# Tuning a nanobody against an Mrr-like N-terminal domain

The target is a bacterial restriction system protein Mrr-like N-terminal domain-containing protein.

Target sequence: MTRYDLPDILYKAIKDMGGQTNIIDVCKYVWEKYKTDLQHSGDLFYSWQYDIRWAATELRKSGRMKAAEISPRGIWEIV

Starting nanobody, numbered sequentially along the chain: DVQLVESGGGLVQPGGSLRLSCAASESLSNFVLVAWYRQGPGEQRELVAVIAYDGTTKYADSVKGRFTISRDNAKNMVYLLMSNLRPEDTAVYYCNRPDGDPWGQGTQVTVSS

Computed backbone of the complex, before any changes:
Amino acid sequence: MTRYDLPDILYKAIKDMGGQTNIIDVCKYVWEKYKTDLQHSGDLFYSWQYDIRWAATELRKSGRMKAAEISPRGIWEIV
Amino acid sequence: DVQLVESGGGLVQPGGSLRLSCAASESLSNFVLVAWYRQGPGEQRELVAVIAYDGTTKYADSVKGRFTISRDNAKNMVYLLMSNLRPEDTAVYYCNRPDGDPWGQGTQVTVSS
């Protein structure tokens, strides 16, 4: 598992939570579903919570996630 | 805005034990991973141990079998129990999220006869 897997994982996490959620719940979702993979992913095990923010930026660039200024503060929303 | 404050450092003899504490300013349940790091004189900061909110742990090879990380969600505390201490464990110890910035002041552990 690498950081480049995180955009699709993030999209699915938000979708599974009804199309919008907060960063804390995303991080818990990713841990609960992927902790075994993360434990075998080298440096990503330590950096993935930071890298998930990068993944949000990538989803916004590709139009799959709403821009930060459109969403309520602290809320991540898919398009 | 979230602060993690380290305490419990001190001077101990080789073979001794010490428990470090990490107090969170917010609910510890907001932290998936919390870690202890250390930085010895003239060295880079290195990971020592990690604990997830579900109790999953990971240790650096240099401390396996000697150090135990634990978590008390009711008290918003993370602990590092250090046993069978060696001079090479001498360092400033830091508690943080693995991706966290800024670092706290840390707590000095000195292992010397």

None of these binders has been made or tested, and every structure and binding effect here is a computed prediction.

1. The first mutant is Asn30→Asp/Thr56→Tyr. In the starting nanobody, Asn30 of CDR1 rests against the target's Ile24, and Thr56 of CDR2 touches the target's Trp31. Predicted binding is stronger, and this mutant becomes the parent. Asp30 keeps the Ile24 contact, while Tyr56 reaches beyond Trp31 to the target's Gln39 and Phe45. The binder's Lys58 also gains a hydrogen bond to the target's Tyr46. A broad ring plausibly covers this aromatic surface better than a short threonine, though the two changes are not tested apart.

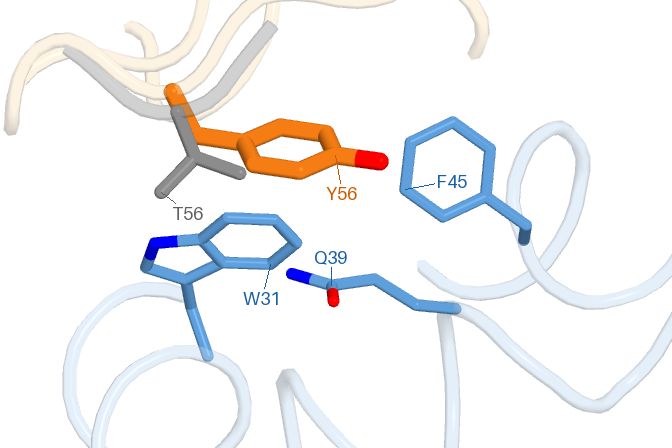
Thr56→Tyr beside Trp31, Gln39 and Phe45, with the old side chain in gray, the new one in orange and target residues in blue. These views use one predicted model apiece and draw its polar contacts as dashes; the description keeps to bonds found in a majority of the models.

2. Pro98→Met changes a CDR3 residue that lies against the target's Tyr46. The mutant ranks better and takes over as parent. Met98 still meets Tyr46, and the binder's backbone now forms hydrogen bonds to the target's Gln49 from both Arg97 and Met98. Replacing proline frees a backbone NH and loosens the loop, which may let it settle against the target with a flexible, hydrophobic side chain beside the tyrosine ring.

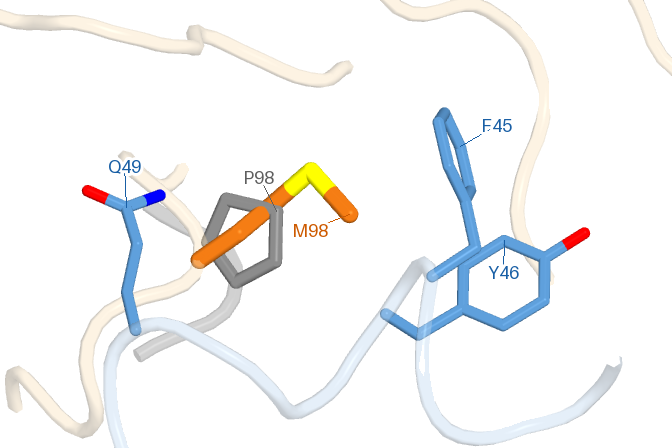
Pro98→Met with the target's Phe45, Tyr46 and Gln49.

3. Val32→Gly removes a CDR1 side chain nestled among the target's Cys27, Lys28, Trp31 and Trp48. Predicted binding is far weaker, so the parent stays. The mutant cannot be placed reliably on the target, leaving no new contacts to read. Valine probably plugs a hydrophobic hollow between these helical residues, whereas glycine would leave it empty and make the loop floppier.

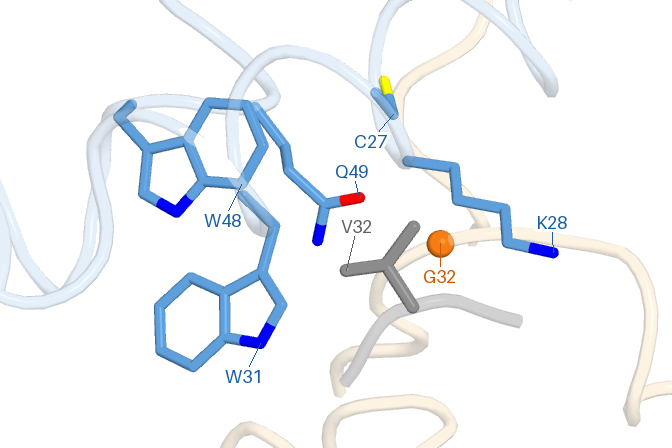
Val32→Gly amid the target's Cys27, Lys28, Trp31, Trp48 and Gln49.

4. Next is Asp99→Ala in CDR3. In the parent, Asp99 touches the target's Gln49 and makes both a salt bridge and a backbone hydrogen bond with the target's Arg53. The ranking is about the same, and the change is not kept. Ala99 retains the Gln49 contact and the backbone bond but gives up the salt bridge. That charge pair seems to add little, as is common when water competes for both partners.

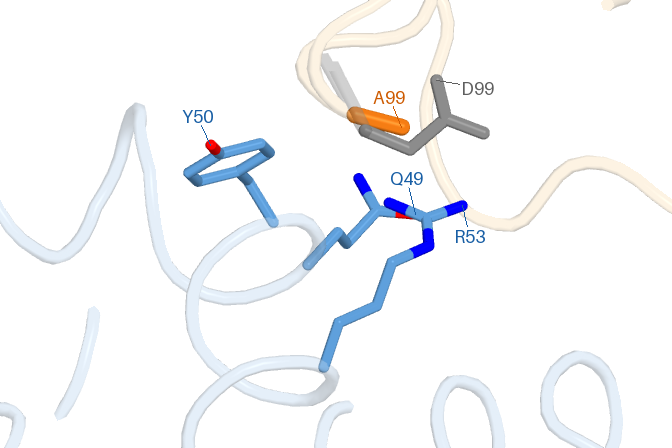
Asp99→Ala near the target's Gln49, Tyr50 and Arg53.

5. Tyr53→Asn/Tyr56→Ile replaces two CDR2 rings. Tyr53 lies along the target's Lys28, Trp31 and Glu32, hydrogen bonding to the last, while Tyr56 spans Trp31, Gln39 and Phe45. Predicted binding is essentially unchanged, and the parent stands. Asn53 only grazes Lys28 and Trp31, and Ile56 meets Trp31 and the target's Lys35. The binder's Asp30 gains a salt bridge to Lys28 as its Ser29 loses a backbone hydrogen bond there. Gains and losses may cancel, but this pair cannot show what either change does alone.

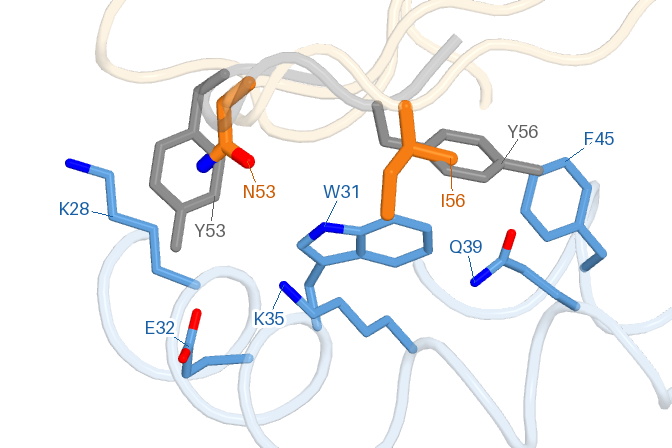
Tyr53→Asn and Tyr56→Ile with the target's Lys28, Trp31, Glu32, Lys35, Gln39 and Phe45.

6. Asp54→Glu/Met98→His alters CDR2 and CDR3 together. Asp54 hydrogen bonds to the target's Trp31 and forms a salt bridge with its Lys35, while Met98 contacts Tyr46 and bonds to Gln49 through its backbone. This mutant ranks far worse and is dropped. Glu54 keeps both polar interactions but brings its negative charge close to the target's Glu32. His98 stays against Tyr46 and bonds to that residue's backbone, but the link to Gln49 is gone. Charge repulsion, a stiffer and more polar residue at 98, or both could be responsible.

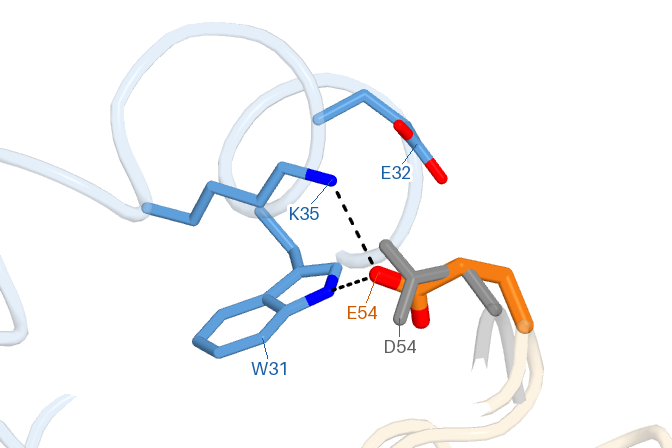
Asp54→Glu beside the target's Trp31, Glu32 and Lys35.

7. With Ala52→Trp, a large ring replaces a CDR2 methyl group that sits against the target's Trp31. The change is expected to hurt badly, and Ala52 stays. No trustworthy arrangement of the complex emerges. The likeliest explanation is space: alanine already reaches the target's tryptophan, so a much bigger side chain would push the surfaces apart.

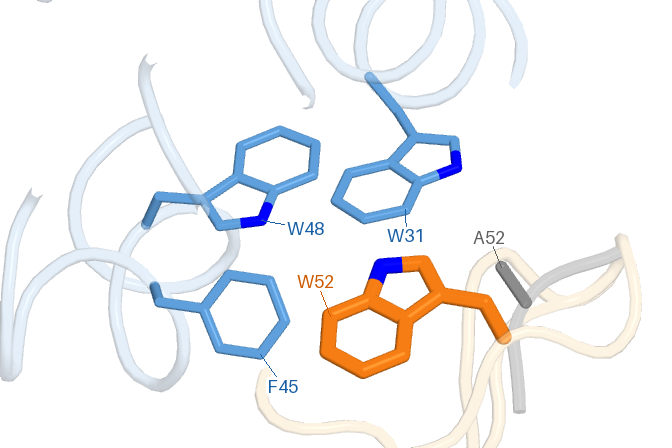
Ala52→Trp with the target's Trp31, Phe45 and Trp48.

8. Ser29→Asn/Lys58→Arg pairs a CDR1 residue whose backbone hydrogen bonds to the target's Lys28 with a CDR2 residue lying against the target's Phe45. The mutant ranks about level with the parent, which is retained. Both contacts survive. A backbone bond need not depend on the side chain, and arginine, like lysine, offers a long stem to lay against an aromatic ring, so these swaps probably present much the same surface.

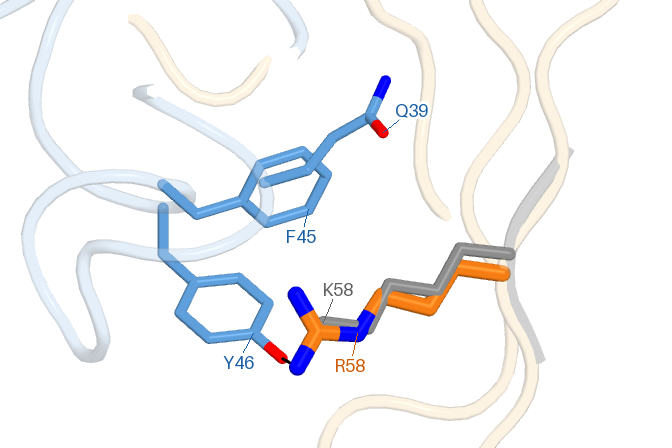
Lys58→Arg near the target's Gln39, Phe45 and Tyr46.

9. Tyr53→Ile again replaces the CDR2 tyrosine that touches the target's Lys28, Trp31 and Glu32 and hydrogen bonds to Glu32. Predicted binding comes out stronger, making this the new parent. Ile53 contacts only Lys28, but the binder's Asp30 gains a salt bridge to that lysine, and its Val50 now meets the target's Phe45. Removing the ring may let Lys28 reach Asp30, since the same bridge appears in mutant 5 with Asn53. Isoleucine also suits the lysine's hydrocarbon stem, and the Glu32 bond looks dispensable.

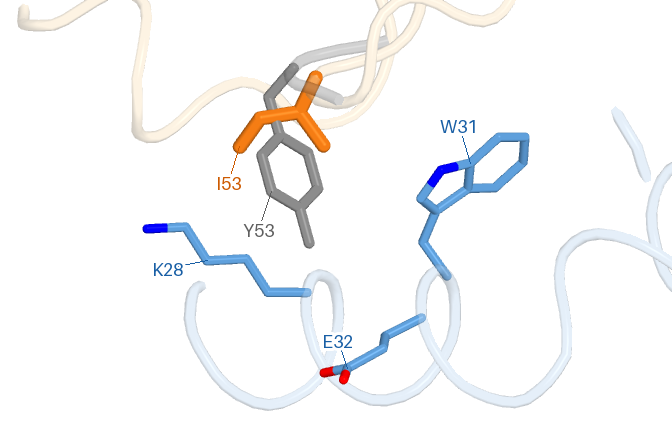
Tyr53→Ile beside the target's Lys28, Trp31 and Glu32.

10. Asp99→Ala is tried on this parent, where Asp99 touches only the target's Gln49. There is no real change in predicted binding, and the aspartate remains. Ala99 makes the same contact. Together with mutant 4, this suggests that the interface does not rely on a negative charge at this spot in CDR3.

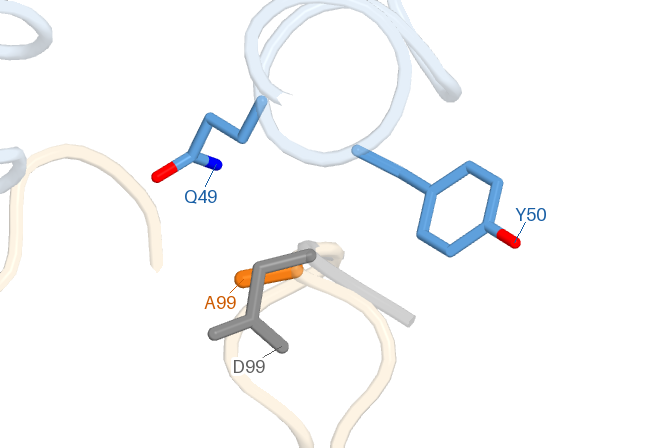
Asp99→Ala with the target's Gln49 and Tyr50.

11. Leu33→Phe/Asp99→Asn enlarges a CDR1 residue touching the target's Trp31 and Trp48, and neutralizes the CDR3 residue beside the target's Gln49. The pair is expected to help, and both changes enter the parent. Phe33 keeps the two tryptophans and adds the target's Phe45, while Asn99 stays against Gln49. The binder's Lys58 gains contact with Tyr46, although its Val50 and Met98 lose Phe45, and Met98 loses its backbone bond to Gln49. Fitting a ring into the aromatic cluster is an appealing explanation, but Asn99 may contribute too.

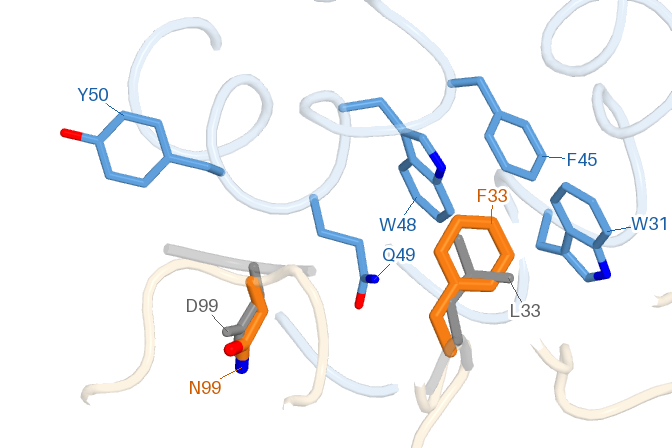
Leu33→Phe and Asp99→Asn with the target's Trp31, Phe45, Trp48, Gln49 and Tyr50.

12. Asn99→Leu puts a hydrophobic side chain in place of the CDR3 amide that touches the target's Gln49. The result ranks worse, so Asn99 is kept. Leu99 touches the same glutamine, and the contacts do not explain the decline. Since alanine was tolerated earlier, the trouble may be a larger greasy group in a polar setting, with no new partner to bury it.

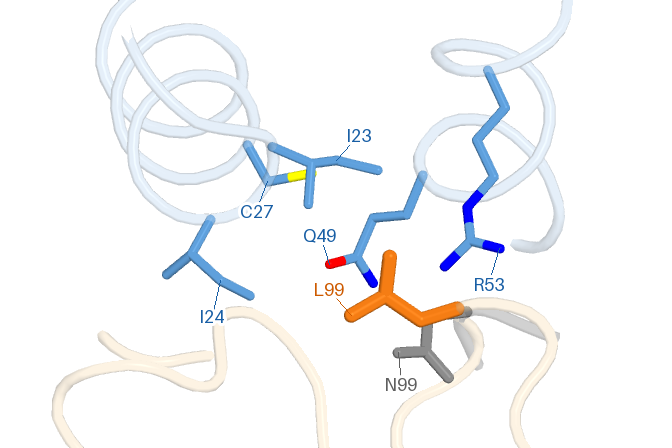
Asn99→Leu with the target's Ile23, Ile24, Cys27, Gln49 and Arg53.

13. Ser29→Asp/Ala52→Asp adds two negative charges, one where the binder's backbone bonds to the target's Lys28 and one where alanine meets the target's Trp31. Predicted binding is much weaker, and neither change is adopted. The model finds no dependable binding position. Pressing a carboxylate against tryptophan would strip away its water at a cost, which makes Asp52 a suspect, but Asp29 cannot be cleared.

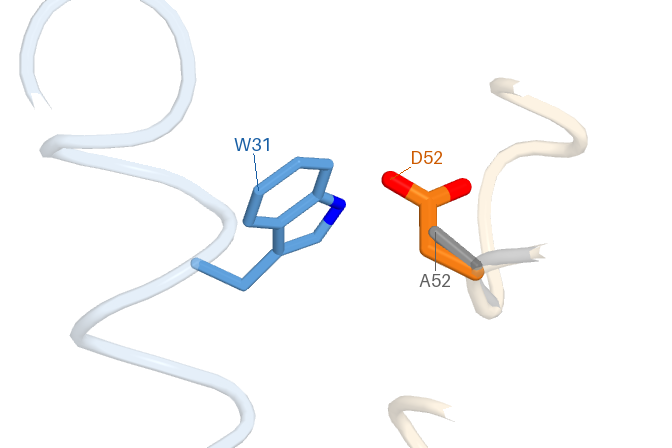
Ala52→Asp beside the target's Trp31, with the mutant laid onto the parent's pose.

14. Met98→Gln gives the CDR3 residue against the target's Tyr46 a polar tip at a similar length. This is expected to hurt, and the parent keeps methionine. Gln98 still touches Tyr46, the binder's Val50 joins it there, and Asn99 gains a backbone hydrogen bond to the target's Arg53. The added contacts evidently do not compensate. Methionine's nonpolar end probably suits the ring better than an amide, which may also bear on the histidine in mutant 6.

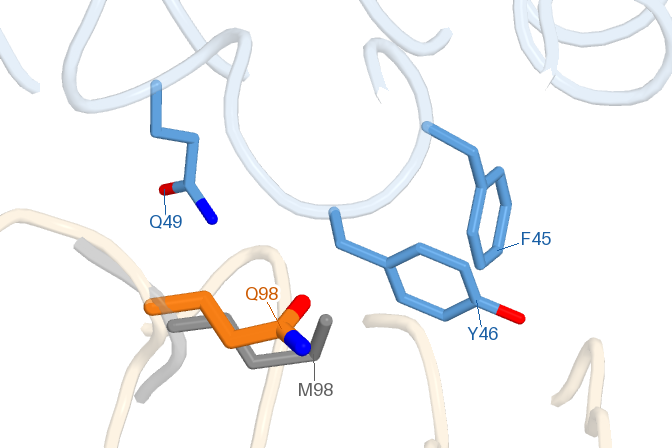
Met98→Gln with the target's Phe45, Tyr46 and Gln49.

15. Ala52→Glu is a single change to the CDR2 alanine facing the target's Trp31. It ranks far worse, leaving the parent in place. Here too, the way the proteins would meet is left uncertain. Neutral tryptophan and charged glutamate are each very costly at this position, and the aspartate mutant fares similarly. A tight space that favors a small, uncharged side chain would account for all of them.

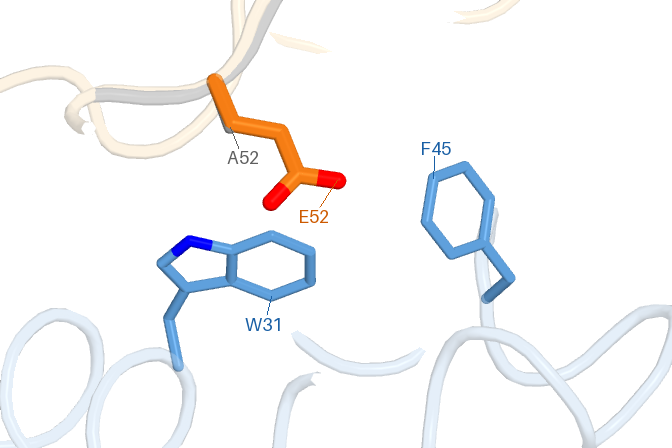
Ala52→Glu near the target's Trp31 and Phe45, with the mutant laid onto the parent's pose.

16. Asp30→His replaces the CDR1 residue that contacts the target's Ile24 and forms a salt bridge with its Lys28. Predicted binding holds about steady, and Asp30 stays. His30 keeps Ile24 but loses the bridge, while the binder's Met98 regains its backbone bond to the target's Gln49. These may offset each other, or the bridge may be worth little, which cautions against crediting it for the gain in mutant 9.

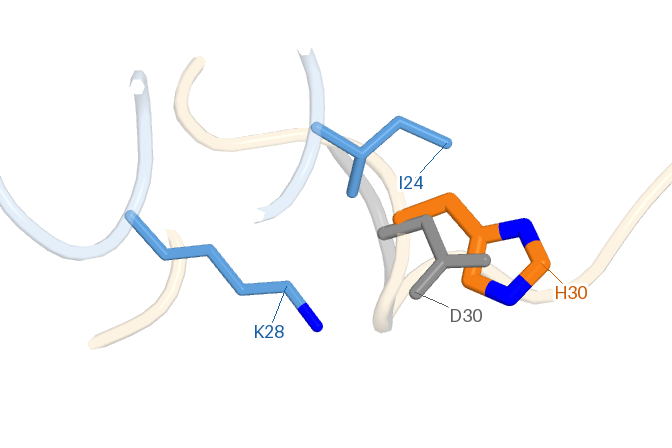
Asp30→His beside the target's Ile24 and Lys28.

The best design overall is mutant 11, which carries Asn30→Asp/Leu33→Phe/Tyr53→Ile/Thr56→Tyr/Pro98→Met/Asp99→Asn. It ranks far better than the starting nanobody, and its interface is predicted with confidence.

Final sequence: DVQLVESGGGLVQPGGSLRLSCAASESLSDFVFVAWYRQGPGEQRELVAVIAIDGYTKYADSVKGRFTISRDNAKNMVYLLMSNLRPEDTAVYYCNRMNGDPWGQGTQVTVSS

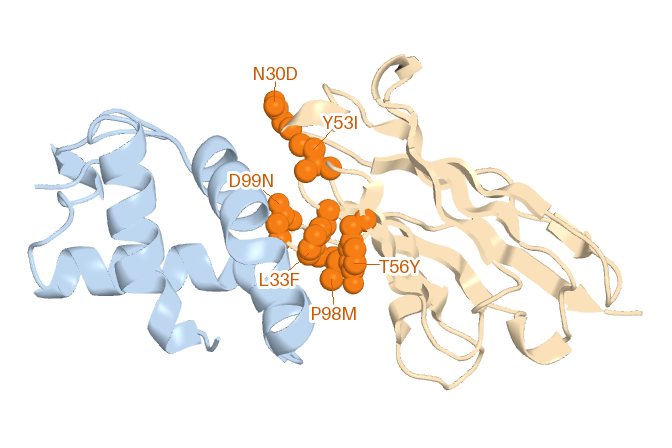
The whole final complex, with the target in pale blue, the binder in pale orange and the side chains that differ from the start as orange spheres.

The predictions favor a binder that closely covers the target's helical aromatic patch of Trp31, Phe45, Tyr46 and Trp48. On the binder, the strongest evidence is for keeping hydrophobic Val32 in the hollow by Cys27 and Trp48, and tiny Ala52 against Trp31. Nonpolar side chains are also favored at 98, where methionine lies on Tyr46, and at 53, where isoleucine lies along Lys28. The rings of Phe33 and Tyr56 each bridge Trp31 and Phe45, though both arrived alongside another change, and Tyr56 was replaced without net loss in one double mutant.

Around this core, the modelled interface uses the binder's Asp54 to engage the target's Trp31 and Lys35, its Leu47 and Lys58 to cover Tyr46, and the backbones of Ser29 and Arg97 to bond with Lys28 and Gln49. Binder positions 29, 30 and 58 appear to allow some variation, and 99 accepts a small or polar residue. The predictions argue against glycine at 32, bulk or negative charge at 52, glutamine at 98 and leucine at 99, and they call for caution with a longer acid at 54, near the target's Glu32.